Scientist: The target is phosphoribosylpyrophosphate synthetase from a Bacteroidota bacterium: MITQRSSVGFDTLYDAIEQAKREGYSIEFVINERGFLDPDSGKTYLPESITAMEVIRIDAPYSEPDAQSILYLLQTVDGRRGWVSDAYGPYSNETLAGHLSRIVENFNSES

The starting nanobody, numbered sequentially along its chain, is: QVQLQESGGGLVQPGGSLRLSCAASGTGSRINAMGWYRQAPGKERELVASILPGGSTRYAESVEGRFTISRDNVKNTLYLQMNSLKPEDTAMYYCRDFYTDSWGQGTQVTVSS

Computed backbone of the complex, before any changes:
Amino acid sequence: MITQRSSVGFDTLYDAIEQAKREGYSIEFVINERGFLDPDSGKTYLPESITAMEVIRIDAPYSEPDAQSILYLLQTVDGRRGWVSDAYGPYSNETLAGHLSRIVENFNSES
Amino acid sequence: QVQLQESGGGLVQPGGSLRLSCAASGTGSRINAMGWYRQAPGKERELVASILPGGSTRYAESVEGRFTISRDNVKNTLYLQMNSLKPEDTAMYYCRDFYTDSWGQGTQVTVSS
């Protein structure tokens, strides 16, 4: 399931991440070539193993008006919950986009 | 393909210090997203410290305040400064490149009197 959440009440990416942790999204996922790595458990989740995704768009701070961040809250097939942001590096952006496309295709896969 | 080589391990007395190095080379190296893991005999490998893509650092609770992860982008090398070492820190230490999911061969740290 893919949902979106309003950024109302989040001044920064940091605030949104801290709220996500309070909601049980405790894993800080790292994007790798195959999917989403949980460094603590050492396990990489393929995009096809993501069962829910929530998208939170964070408005740019006043001092950086062109900088918008997106926070993704992910739930895995084995019930783990974590987050990842597009704010981290050029490799992350291209690879993340590919993984996100596969998540969307998997949710819509009826063929 | 990335290649990782750890060094700097050894035998040290309790309360001592060591600095581990992980030299990264080859195609796909991403020192801005790497971590140090350790494995003691009979135990599972555990994350000790990491540098995440945004540059933030994370530490296992058992090493917080004693260990410091850092990087040198010019030398393409990841470091783990280990201070106030305890016998419980005895383990094989591995570096891991998160992006390519590659591991080094490890370096032994033994804390013993």

All structures and outcomes here are computed predictions, not measurements.

Can G54->R + F98->N + T100->D be regarded as beneficial for engaging the target?

Colleague: No, it is predicted to be highly detrimental. In the starting design, our template until something beats it, F98 in CDR3 rests against the target's V30, L37 and P39, while G54 and T100 only graze the surface. The variant has no reliable pose. Putting polar asparagine on that hydrophobic patch is a plausible cause, though three residues change together.

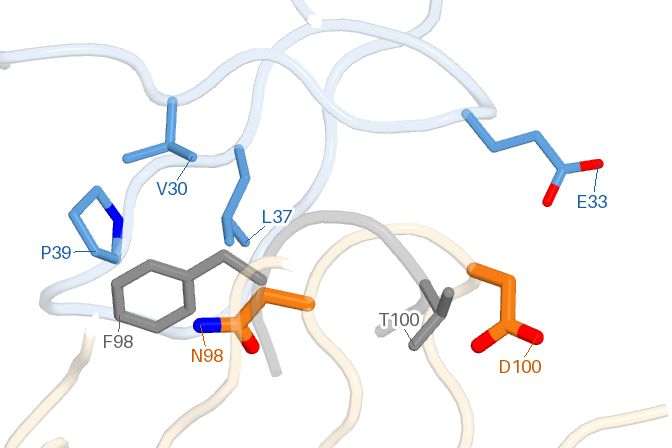
F98->N and T100->D beside target V30, E33, L37 and P39, with old side chains gray, new ones orange and target residues blue. Each close-up shows one of several predicted models, with close polar atoms joined by dashes; some don't hold up in repeat predictions, and the text doesn't count them.

Scientist: Does the T100->V + D101->P variant bind less or more avidly than the template?

Colleague: Far less avidly, by prediction. These CDR3 residues only brush the target, T100 at E33 and D101 at R34 and T44, yet no convincing pose remains. Such light contacts explain little, although proline may distort the loop.

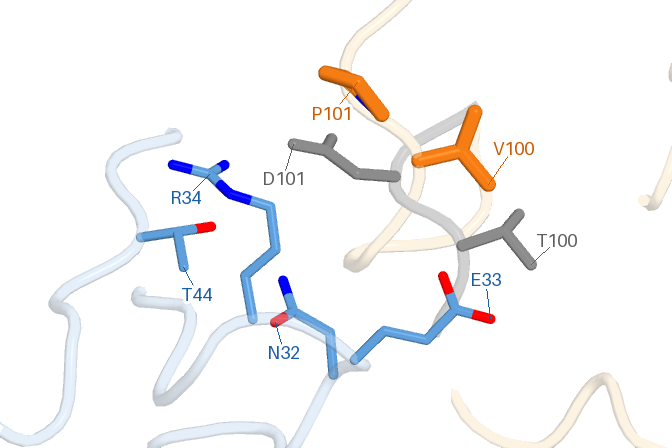
D101->P and T100->V, overlaid on the template's pose, near target N32, E33, R34 and T44.

Scientist: Is G54->S + R96->H + F98->L an upgrade?

Colleague: No, it's a predicted sideways move. S54 in CDR2 gains hydrogen bonds to the target's E28 and lies against Y88. But H96 gives up arginine's contact with target L37 and its bond to the G42 backbone, and L98 keeps V30 and L37 without reaching P39. The binder's framework residues Y37 and L47 also lose their hold around P39. Gains and losses seem to cancel.

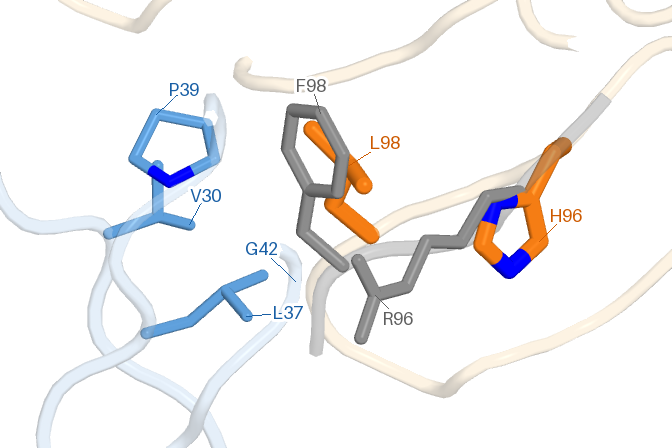
F98->L and R96->H with target V30, L37, P39 and G42.

Scientist: Would N32->Y + P53->S + D101->E be beneficial?

Colleague: Yes, it is predicted to be beneficial, and it becomes the template. The binder's N32 in CDR1 had no stable partner, whereas tyrosine lies against target Y91. E101, one carbon longer than aspartate, forms a salt bridge with target R34, hydrogen-bonds to T44 and touches the target's N32. S53 loses proline's packing on target V30 and Y88, so I suspect the other two substitutions supply the gain.

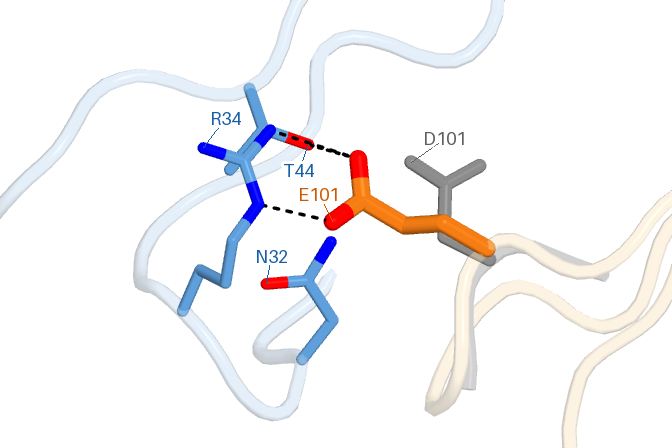
D101->E with target N32, R34 and T44.

Scientist: How avidly does Y32->W + S53->V + Y99->H bind, compared with this new template?

Colleague: Much less avidly, the prediction says. W32 adds target P90 to its Y91 contact, and V53 stays peripheral. Y99 in CDR3 had covered the target's N32, E33 and T95, bonding to T95 and pairing backbones with E33. Histidine still bonds to E33 and touches Y91, but loses that arrangement, which may be the main cost.

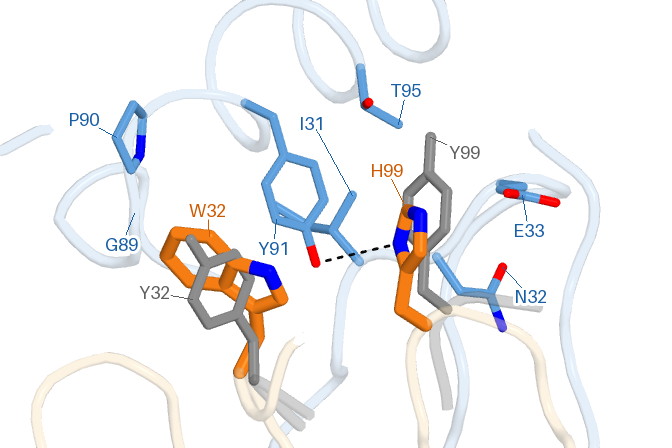
Y99->H and Y32->W among target I31, N32, E33, P90, Y91 and T95.

Scientist: Is G28->I + A33->P + L52->N an upgrade?

Colleague: No, it's computed as a sideways move. In CDR1, I28 finds no lasting contact, like the glycine before it, while P33 settles onto target V30, which alanine only skimmed. N52 remains marginal near target E28. Perhaps offsetting the proline, binder Y32 leaves Y91 and R96 loses its bond to G42.

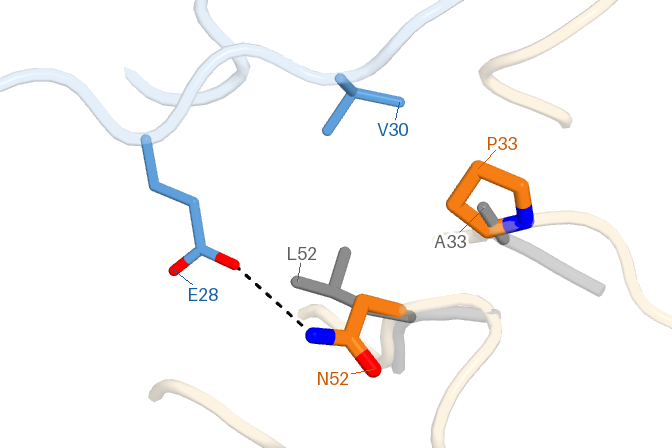
L52->N and A33->P beside target E28 and V30.

Scientist: Can R58->Y + R96->L + Y99->D be considered beneficial?

Colleague: No, the modelled effect is severely detrimental, with no trustworthy pose. It removes the salt bridge from R58 in CDR2 to target E28, R96's bond to G42 and the Y99 ring. Aspartate near the target's E33 could add repulsion, but the causes can't be separated.

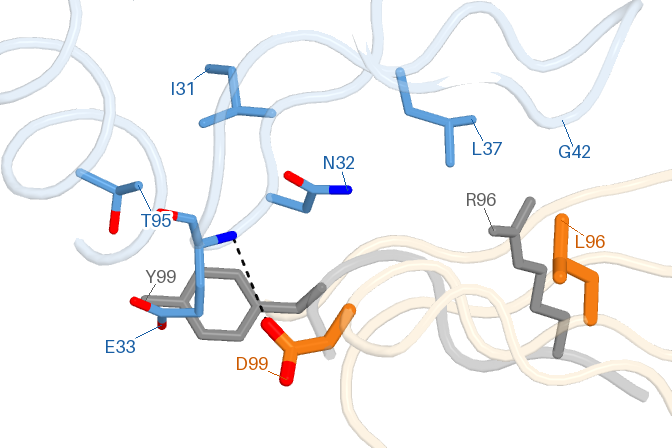
Y99->D and R96->L with target N32, E33, L37, G42 and T95.

Scientist: Does A33->P + S53->F bind less or more avidly?

Colleague: More avidly, by prediction, so it is our next template. P33 again sits on target V30, and F53 packs against Y88 and S92, where serine hardly reached the surface. Binder Y32 also gains a hydrogen bond to the target's I31 backbone, while Y99 trades its bond to T95 for one to Y91. The earlier variant with P33 made no headway, which points toward the phenylalanine, though neither substitution appears alone.

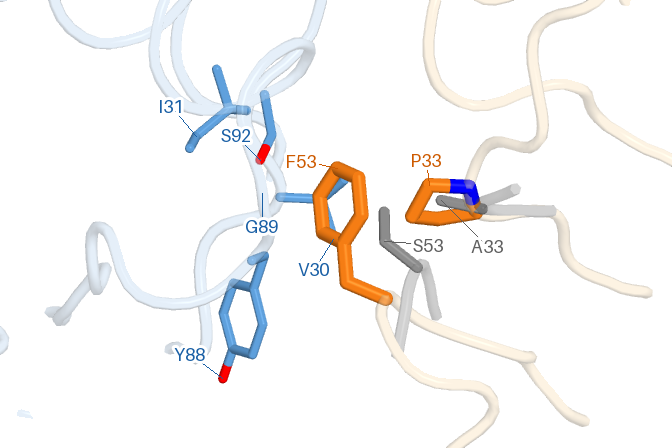
S53->F and A33->P with target V30, I31, Y88, G89 and S92.

Scientist: Is Y32->L + L52->T + R96->N an upgrade on that?

Colleague: No, it's a steep predicted downgrade, and the pose becomes uncertain. Binder Y32 had contacted the target's I31, N32 and Y91, R96 had bonded to G42, and L52 made only glancing contact. Losing two anchors at once may be too much.

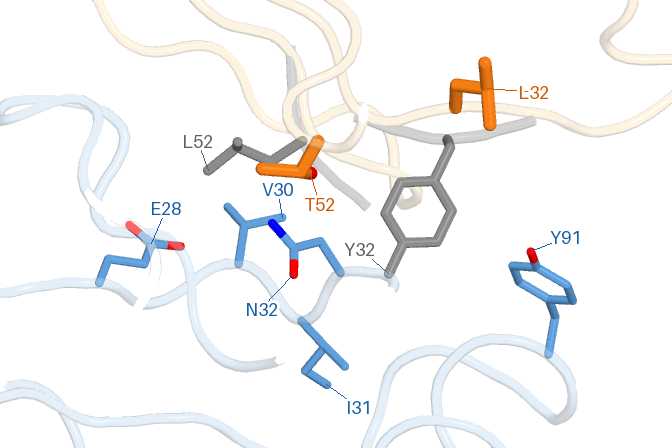
Y32->L and L52->T, overlaid on the template's pose, near target E28, V30, I31, N32 and Y91.

Scientist: Is F98->L + T100->Y beneficial for engagement?

Colleague: No, it is expected to be detrimental. Y100 packs against target E33, but L98 again falls short of P39 and also loses a backbone bond to the target's N32. Binder Y32 lets go of I31 and Y91. Leucine probably covers the hydrophobic patch less fully than phenylalanine.

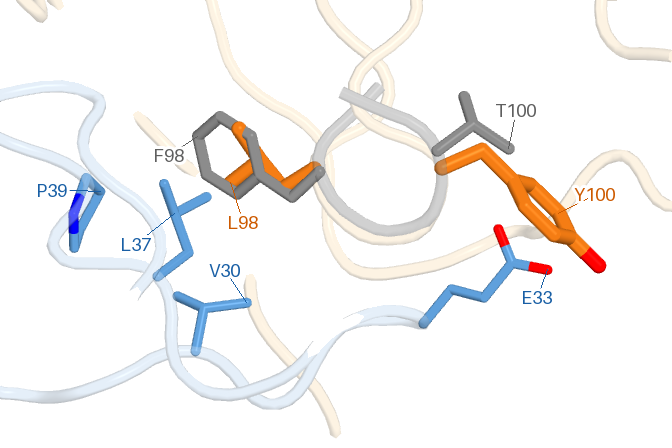
F98->L and T100->Y with target V30, E33, L37 and P39.

Scientist: Would R58->V + F98->Y + Y99->W bind less or more avidly?

Colleague: Less avidly, as modelled. Y98 preserves phenylalanine's contacts, and W99 keeps the backbone pairing with target E33, but shifts from Y91 to T95. V58 cannot replace the salt bridge to E28. The lost polar interactions are the likeliest cost.

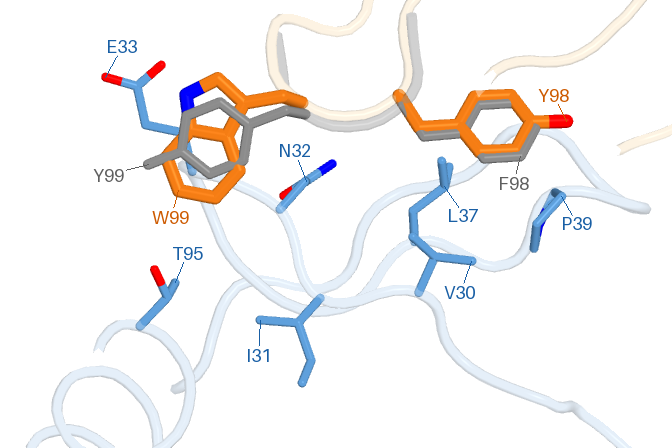
Y99->W and F98->Y with target V30, N32, E33, L37, P39 and T95.

Scientist: Is F53->V + R96->F an upgrade?

Colleague: No, it's a large downgrade in the prediction. Valine only skims target Y88, where the ring had packed, and F96 just brushes L37, with no side-chain donor for the G42 backbone. Binder Y32 and Y99 also lose their hydrogen bonds to I31 and Y91, so the damage appears to spread.

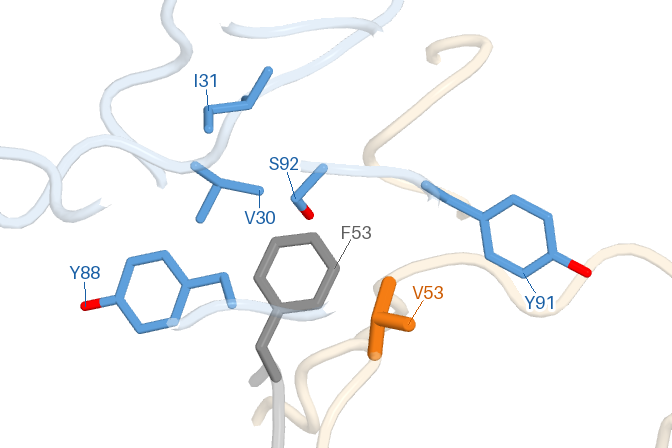
F53->V with target V30, I31, Y88, Y91 and S92.

Scientist: Can L52->K + F98->W be regarded as beneficial?

Colleague: No, it is predicted to be strongly detrimental. K52 gains a salt bridge to target E28, R58 gains one to D40, and W98 keeps phenylalanine's partners. However, binder P33 comes off V30, Y32 loses its bond to I31, and L47 leaves D40. The bulkier ring may displace its neighbours, but the contacts don't fully explain so large a drop.

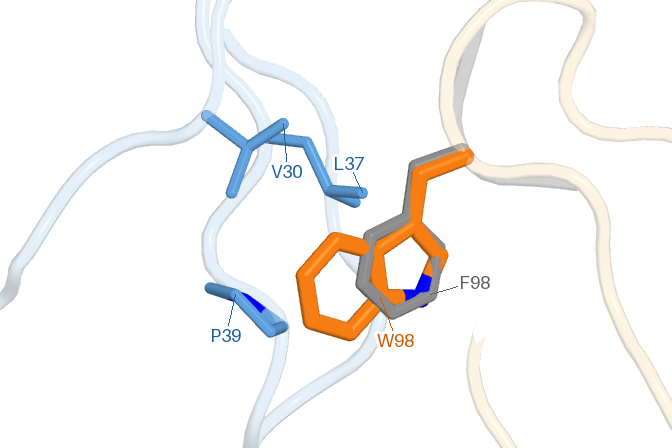
F98->W with target V30, L37 and P39.

Scientist: Does R30->I + Y99->T bind less or more avidly?

Colleague: Far less avidly, by computation, and without a dependable pose. R30 in CDR1 and Y99 both lean on target Y91 in the template. Two short, branched side chains presumably cannot span the same distances.

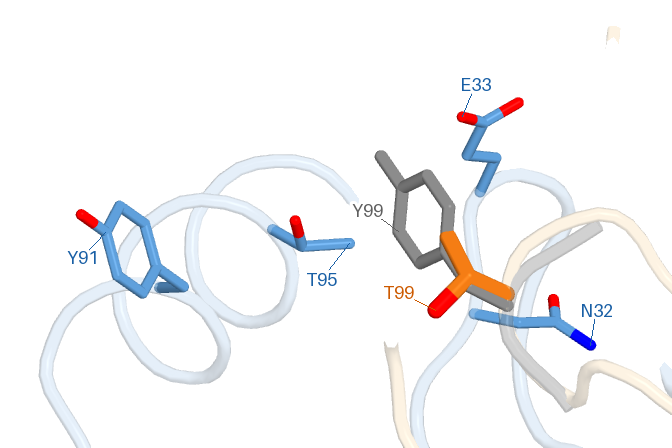
Y99->T with target N32, E33, Y91 and T95.

Scientist: Is L52->D + R96->Y + Y99->R an upgrade?

Colleague: No, it's a major predicted downgrade, with no credible pose. Arginine at 99 might seem to suit the target's acidic E33, but it sacrifices tyrosine's ring. R96 is gone too, and D52 brings negative charge near target E28. Any of these could contribute.

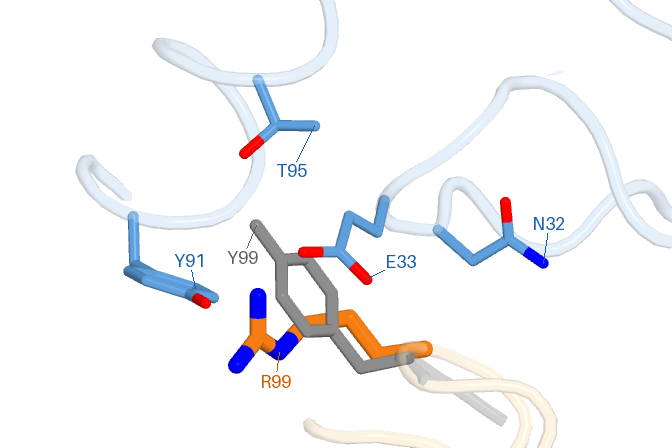
Y99->R, overlaid on the template's pose, near target N32, E33, Y91 and T95.

Scientist: Would Y32->E + L52->Q be beneficial?

Colleague: No, it is predicted to be inconsequential, and the template stays. E32 keeps none of tyrosine's contacts, but Q52 reaches target Y88, and binder Y99 gains a bond to T95. Either these compensate, or Y32 matters less than its contacts suggest.

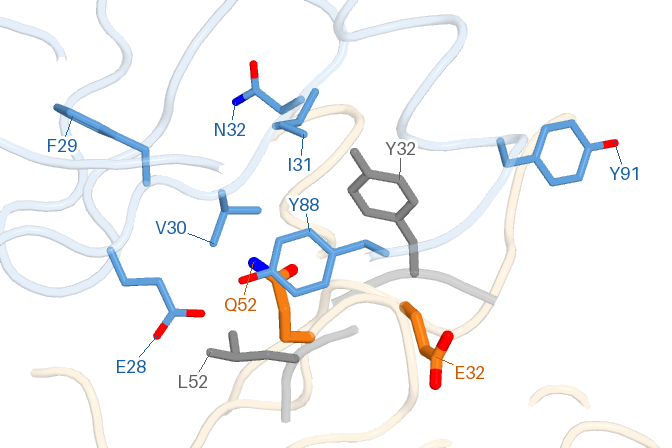
Y32->E and L52->Q with target E28, V30, I31, N32, Y88 and Y91.

Scientist: Does R96->H + Y99->H bind less or more avidly?

Colleague: Much less avidly, as predicted, with no well-defined pose. The residues that bonded to target G42 and Y91 are both replaced. H96 appeared earlier in a variant that held level, whereas H99 appeared in one that fell sharply, so I suspect position 99 more.

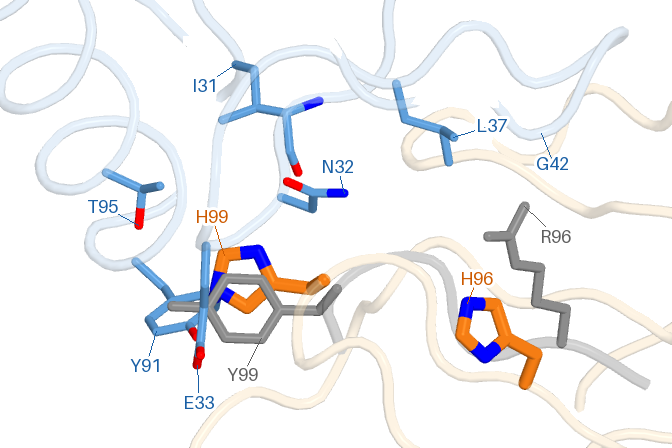
Y99->H and R96->H with target N32, E33, L37, G42, Y91 and T95.

Scientist: Is F98->Y + Y99->F an upgrade?

Colleague: No, it's a large computed downgrade, although only a hydroxyl moves between neighbours. Y98 still covers target V30, L37 and P39, but loses the backbone bond to N32. F99 keeps its pairing with E33, yet cannot hydrogen-bond to Y91 and shifts toward T95. That suggests the hydroxyl at 99 matters, though the other substitution may share the blame.

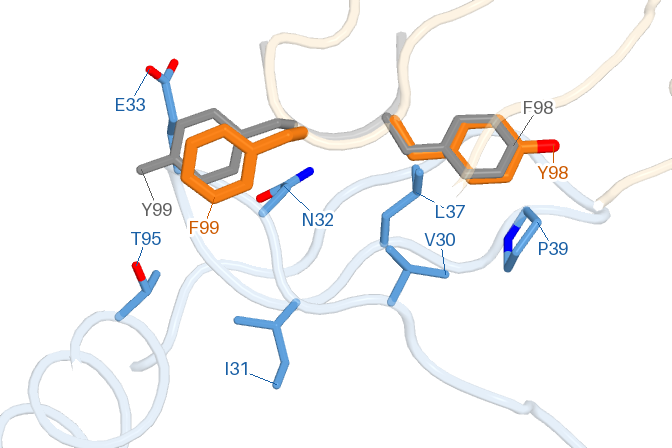
Y99->F and F98->Y with target V30, N32, E33, L37, P39 and T95.

Scientist: Which design comes out best overall?

Colleague: The template carrying N32->Y + A33->P + P53->F + D101->E relative to the start. It is predicted to bind far better than the starting nanobody, with moderate confidence in the modelled interface. Its sequence is: QVQLQESGGGLVQPGGSLRLSCAASGTGSRIYPMGWYRQAPGKERELVASILFGGSTRYAESVEGRFTISRDNVKNTLYLQMNSLKPEDTAMYYCRDFYTESWGQGTQVTVSS

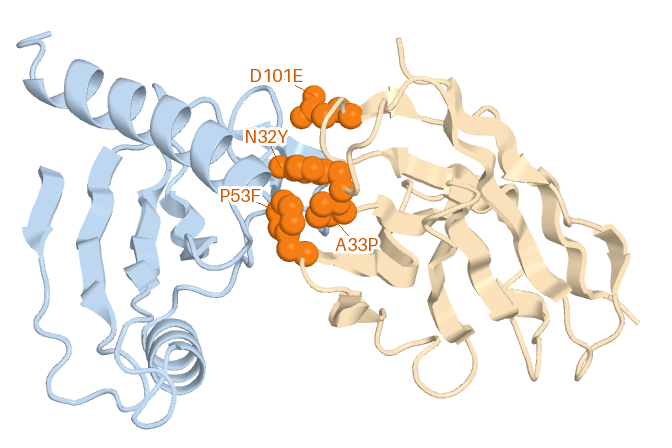
The whole final complex, with the target pale blue, the binder pale orange and the side chains that differ from the start as orange spheres.

Scientist: What does this target want from a binder?

Colleague: The predictions favor ring-shaped side chains over its exposed hydrophobic surface, with polar anchors around them. Binder F98 covers target V30, L37 and P39, helped by P33 on V30 and by framework Y37 and L47 at P39. Y99 pairs with the target's E33 backbone and bonds to Y91, and every variant replacing it fares worse. F53 suits target Y88 and S92. Binder R30 and Y32 lean on Y91, although Y32 appears replaceable.

Among charged residues, the models favor a long acidic side chain at binder position 101 for target R34 and T44, arginine at 58 for E28, and arginine at 96 for the G42 backbone. They argue against shrinking F53, making 98 polar or bulkier, putting proline at 101, or removing several anchors together, and extra salt bridges do not guarantee a gain. Because substitutions always come in groups, these preferences for single positions remain inferences.